# Fitting a helical minibinder to a Microviridae nonstructural protein

The binder covers a largely nonpolar stretch of strands and loops on a nonstructural protein from unclassified Microviridae, together with a neighboring region of short helices and an acidic loop.

Target sequence: MRVQLFSVFDTKSRIYLAPFVARSQVDATRQIASSFRDPQMKDTPVGQNPEDFELFLVGSFDDESGDMSVCKPTFVANLGNLRDDSRGSTVSS

Starting binder, 73 residues: MSEEEERKRRRREEWLTKNMTIFIGYLRLARKLGNEELARLLARSARRFLKHYGKYMPEDHPVYREFKRVLAE

The two are predicted to dock like this:
Amino acid sequence: MRVQLFSVFDTKSRIYLAPFVARSQVDATRQIASSFRDPQMKDTPVGQNPEDFELFLVGSFDDESGDMSVCKPTFVANLGNLRDDSRGSTVSS
Amino acid sequence: MSEEEERKRRRREEWLTKNMTIFIGYLRLARKLGNEELARLLARSARRFLKHYGKYMPEDHPVYREFKRVLAE
Repeated sequence: MRVQLFSVFDTKSRIYLAPFVARSQVDATRQIASSFRDPQMKDTPVGQNPEDFELFLVGSFDDESGDMSVCKPTFVANLGNLRDDSRGSTVSS
Repeated sequence: MSEEEERKRRRREEWLTKNMTIFIGYLRLARKLGNEELARLLARSARRFLKHYGKYMPEDHPVYREFKRVLAE
């Protein structure tokens, strides 16, 4: 099966974090958004300042052959936006 | 040091440990599969992670030691 590789980019340090796999960009964003519901996340660099982190598509990987295709990092989303808009600044109604 | 500062330090250490564990797992997988190109790219990314974040890890932390050892291979 061929899966997509993603990584979170720390815009302050300019490094990419450990990669992870997902079947699509939609799945990757769902994984990131759901991670913010984990209470342990609040004390991590990502949880503290999610707006400083960006999700990128960085390649694909075939888990049968080990074939890897690397691409120019393609912006997917800012993690601050993925955290959710329920922390909206003004009117939630 | 305050209780809050110690809690933040522990959570940061846990997060770093999770990232290091993932890098170790991918490096081992790439090596097991004989995918030398993937292993080199993963190792390069992991070394950059180590250079930037390693200062927050206790020197004797077992995952941190394993991470450094795997990268030295």

The binder's first helix runs from target Asp43 across the Leu17-Ala18-Pro19 loop to Phe61. Its second helix returns from target Met68 toward Ile15 and Asp10. All structures and outcomes here are computed predictions, with no measurements behind them. Each variant is compared with the parent, the best design so far, and its mutations are carried forward only if it improves on that parent.

Variant 1. If the binder is given L29F/L38R, it is predicted to bind the target worse. In the parent, Leu29 rests against target Phe61 and Leu38 against target Met68. The variant cannot be placed reliably, so its contacts are unknown. Either extra bulk or a charge could disturb this nonpolar patch.

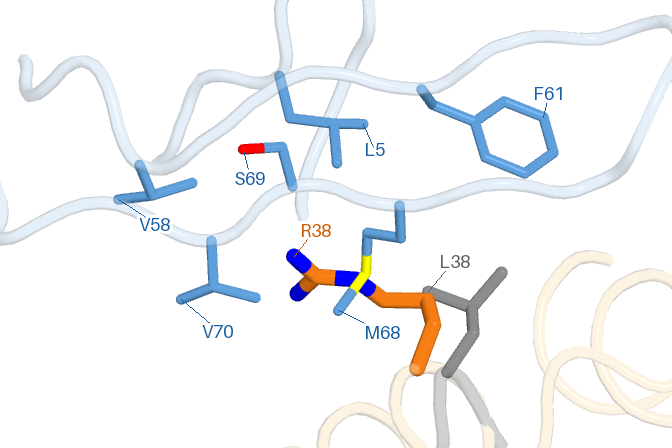
L38R is laid onto the parent's pose near target Phe61, Met68 and Val70, with the old side chain gray, the new one orange and target residues blue. The close-ups each come from a single predicted structure, whose polar contacts are dashed; the discussion ignores those that don't recur across predictions.

Variant 2. Carrying H52Y/Y53V, the binder is expected to bind worse than the parent. On the second helix, His52 lies against target Ser13 and Ile15, while Tyr53 touches Ile15 and hydrogen-bonds to target Asp10. The new pose is uncertain. Valine's side chain cannot make that hydrogen bond, a plausible cost, though H52Y may also contribute.

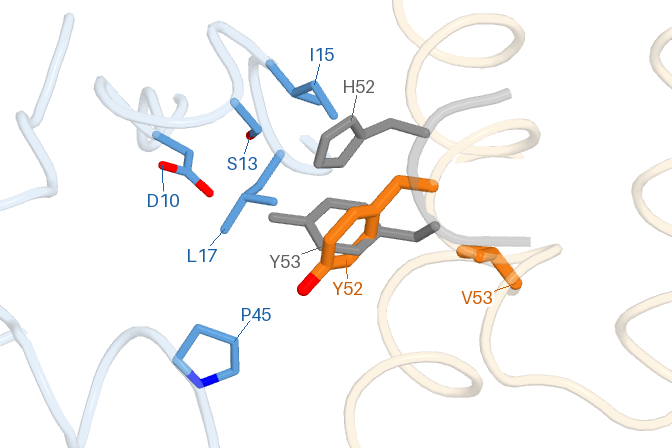
H52Y/Y53V is shown with target Asp10, Ser13 and Ile15.

Variant 3. R12N seems to leave predicted affinity about the same. Binder Arg12 only grazes target Asp43, so there appears to be little to lose, although the variant yields no dependable pose to confirm this. The parent stays.

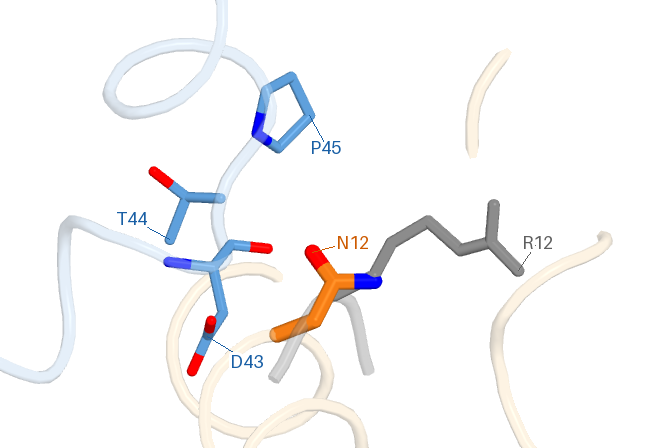
R12N is shown beside target Asp43, Thr44 and Pro45.

Variant 4. Given Y26F/H52S, the binder is predicted to bind much as before. Binder Tyr26 touches target Pro19, and Phe26 also reaches target Leu5 and Met68. Meanwhile, Ser52 keeps histidine's contact with target Ile15 but loses Ser13. A gain and a loss may cancel, or neither may matter much.

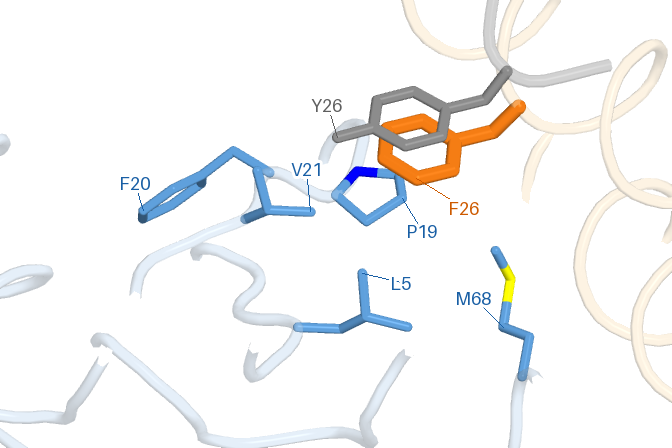
Y26F is shown among target Leu5, Pro19 and Met68.

Variant 5. With N19Q/S45N, the binder is modelled as binding better, and it becomes the parent. Gln19 preserves asparagine's hydrogen bond to the backbone of target Ala18, with less packing. Ser45 has no stable partner, whereas Asn45 meets target Tyr16 and hydrogen-bonds to its backbone. The longer amide's reach is an attractive explanation, but neither mutation is tested alone.

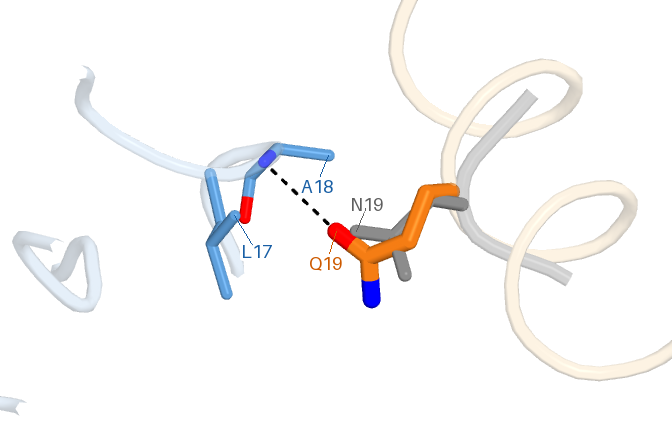
N19Q is shown next to target Leu17 and Ala18.

Variant 6. L41V appears to enhance computed affinity and is kept. Leu41, on the second helix, touches target Val70, while the shorter valine has no lasting contact. Binder Glu37 now meets Val70 instead. Elsewhere, binder Arg11 loses a hydrogen bond to the backbone of target Pro39, and binder Phe49 leaves target Ile15. These shifts do not readily explain the gain.

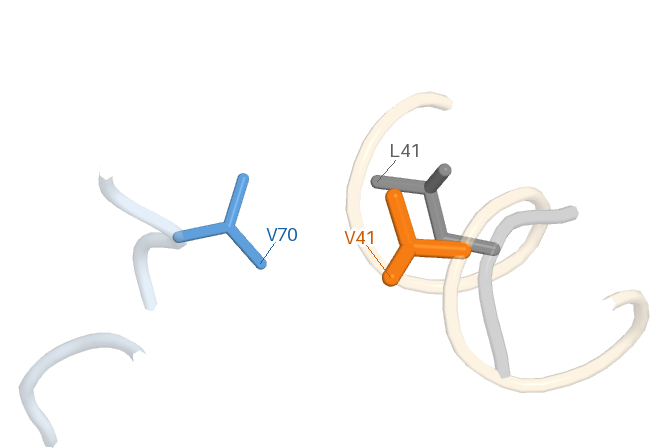
L41V is shown with target Val70.

Variant 7. If the binder receives K8Q, it is expected to bind no differently. Both lysine and glutamine merely brush target Asp43 from the first helix, suggesting that a positive charge here is dispensable. The parent keeps Lys8.

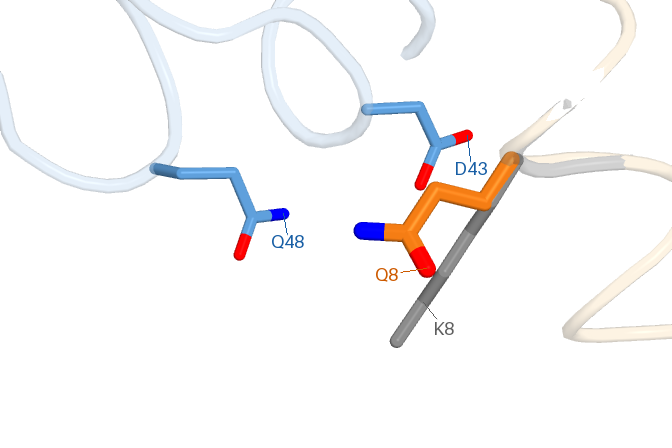
K8Q is shown near target Asp43 and Gln48.

Variant 8. Carrying E37W, the binder is predicted to bind far worse than the parent. Binder Glu37 lies against target Val70, and the tryptophan variant has no trustworthy pose. A nonpolar neighbor does not guarantee room for a large ring, and the rigid indole may simply not fit.

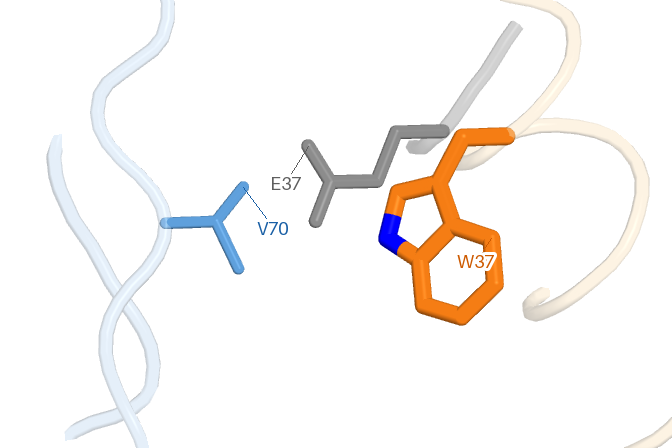
E37W is shown beside target Val70.

Variant 9. R48K seems to diminish modelled affinity. Both side chains lean on target Ile15 from the second helix, so the contacts leave the loss unexplained. Since the charge is unchanged, arginine's length or flat guanidinium group may be what matters.

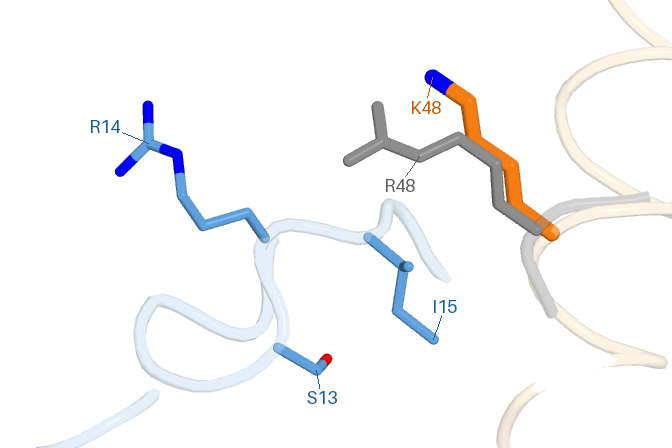
R48K is shown with target Ser13, Arg14 and Ile15.

Variant 10. Given I22V/N45Y, the binder is expected to hold the target less well. Ile22 spans target Ala18 and Pro19, but valine, one carbon smaller, reaches only Ala18. Tyr45 gives up asparagine's contact with target Tyr16. Binder Tyr53 gains target Leu17, yet binder Leu29 and Glu37 lose Met68 and Val70, respectively. Either mutation could be loosening the fit.

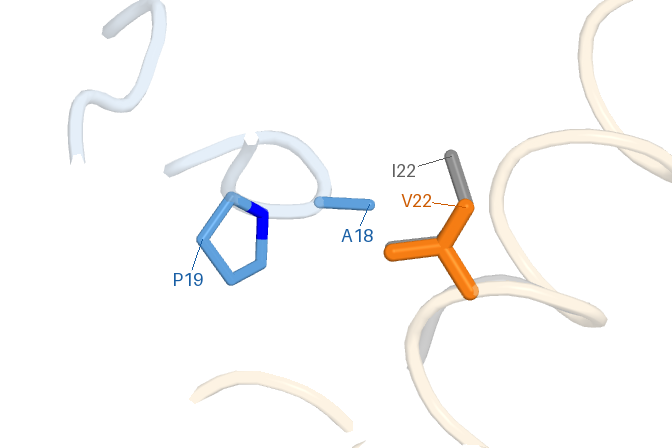
I22V is shown against target Ala18 and Pro19.

Variant 11. With K8D, the binder is computed to bind far worse than the parent. Lys8 scarcely meets target Asp43, whereas Asp8 puts a negative charge right against it. Binder Arg11 regains its bond to target Pro39, and binder Glu37 leaves target Val70. Because neutral glutamine is tolerated here, repulsion is a likelier cause than the loss of lysine.

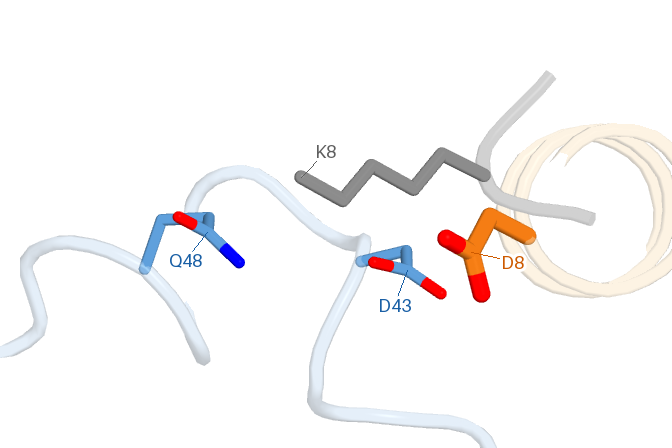
K8D is shown near target Asp43 and Gln48.

Variant 12. E14K/Y26F seems to raise predicted affinity, and both mutations pass into the parent. Binder residue 14 only skims target Gln40 before and after, and either ring at position 26 contacts target Leu5, Pro19 and Met68. Removing a hydroxyl may suit those nonpolar neighbors, and lysine may suit the acidic region. The contacts do not settle it, and Y26F brings no net gain when paired with H52S in variant 4.

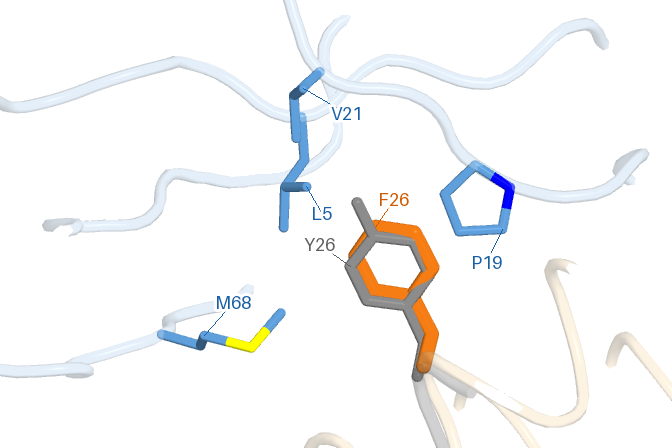
Y26F is shown with target Leu5, Pro19, Val21 and Met68.

Variant 13. If this parent is given R12N, it is predicted to bind far worse. Arg12 grazes target Asp43, while Asn12 lightly brushes Asp43, Thr44 and Pro45, and binder Tyr53 loses Pro45. Such small changes hardly account for the drop. The same mutation is neutral in variant 3, so its effect apparently depends on the rest of the binder.

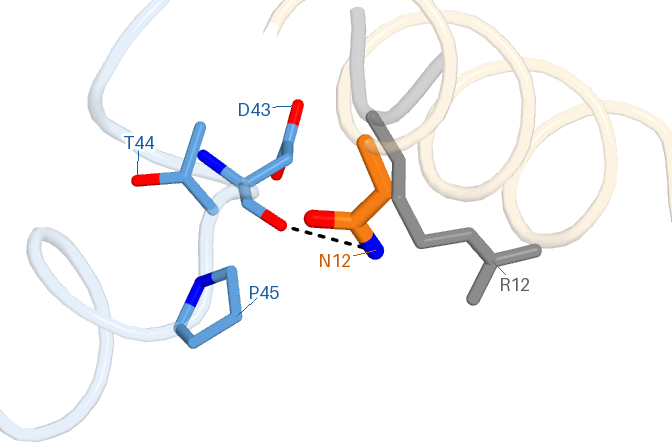
R12N is shown alongside target Asp43, Thr44 and Pro45.

Variant 14. Carrying F23L, the binder is expected to bind far worse than the parent. Phe23, on the first helix, covers target Leu17, Ala18 and Pro19, while leucine touches only Ala18. Binder Asn45 regains its bond to the backbone of target Tyr16, but binder Leu33 and Asn35 lose target Met68, and Glu37 loses Val70. The broad ring probably helps seat the binder well beyond its own contacts.

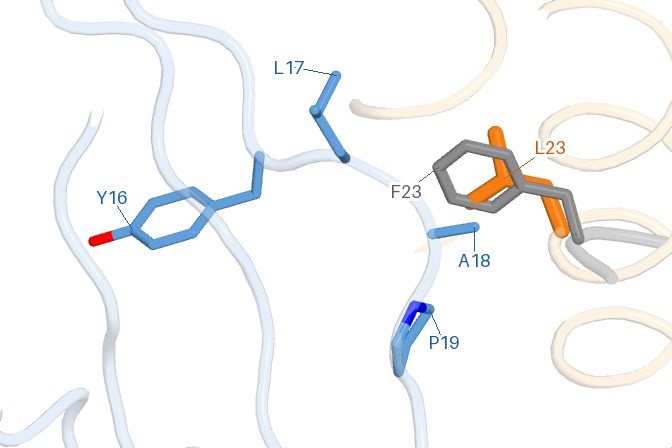
F23L is shown with target Leu17, Ala18 and Pro19.

Variant 15. W15R/H52F appears to cut computed affinity sharply. Binder Trp15 lies across target Leu17, Thr44 and Pro45, and binder His52 meets target Ser13 and Ile15. No reliable pose emerges for the variant. Flexible, charged arginine is probably a poor substitute for the indole's wide face, but H52F may share the blame.

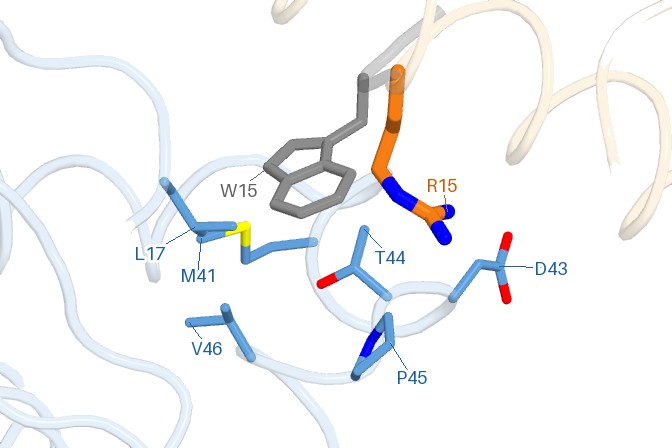
W15R is shown among target Leu17, Met41, Thr44 and Pro45.

Variant 16. Given L38A, the binder is predicted to bind better, and the mutation is kept. Leu38 touches target Met68 and Val70, while alanine retains only Met68. On the first helix, Phe26 gains target Phe61 and Leu29 gains target Phe61 and Gly66, although Leu33 loses Met68. Trimming the second helix may let the first settle closer.

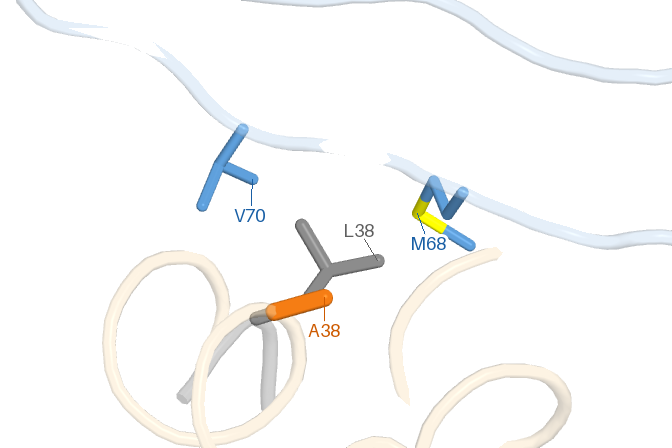
L38A is shown beside target Met68 and Val70.

Variant 16 is the best design overall. It carries E14K/N19Q/Y26F/L38A/L41V/S45N and is predicted to bind far better than the starting binder, with a confidently modelled interface.

Final sequence: MSEEEERKRRRREKWLTKQMTIFIGFLRLARKLGNEEAARVLARNARRFLKHYGKYMPEDHPVYREFKRVLAE

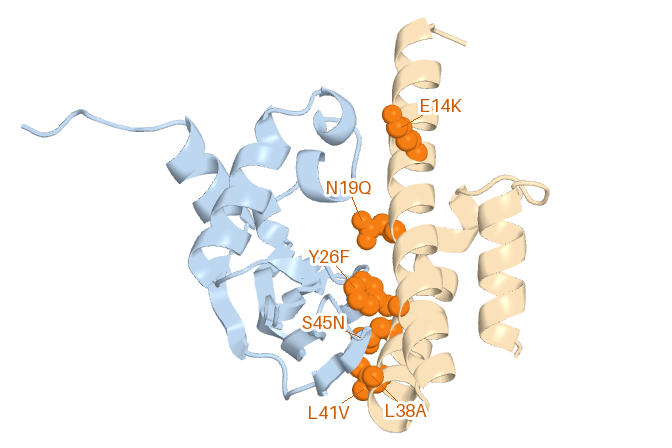
The final complex is shown with the target pale blue, the binder pale orange and the side chains that differ from the start as orange spheres.

Against this target, the predictions favor a broad nonpolar face, with binder Trp15, Ile22, Phe23 and Phe26 covering the target's Leu17-Ala18-Pro19 loop and its surroundings. The case for an aromatic ring is clearest at position 23. Near target Met68 and Val70, they favor smaller side chains, alanine at binder position 38 and valine at 41.

Polar groups surround this core in the favored design. Binder Arg11 forms a salt bridge with target Asp43, Tyr53 hydrogen-bonds to target Asp10, and Gln19 and Asn35 hydrogen-bond to the target backbone at Ala18 and Met68. Binder Asn45 rests on target Tyr16. The predictions also favor keeping arginine at positions 12 and 48. They argue against a negative charge at position 8, tryptophan at 37 and, less certainly because those mutations come in pairs, arginine at 15 or 38.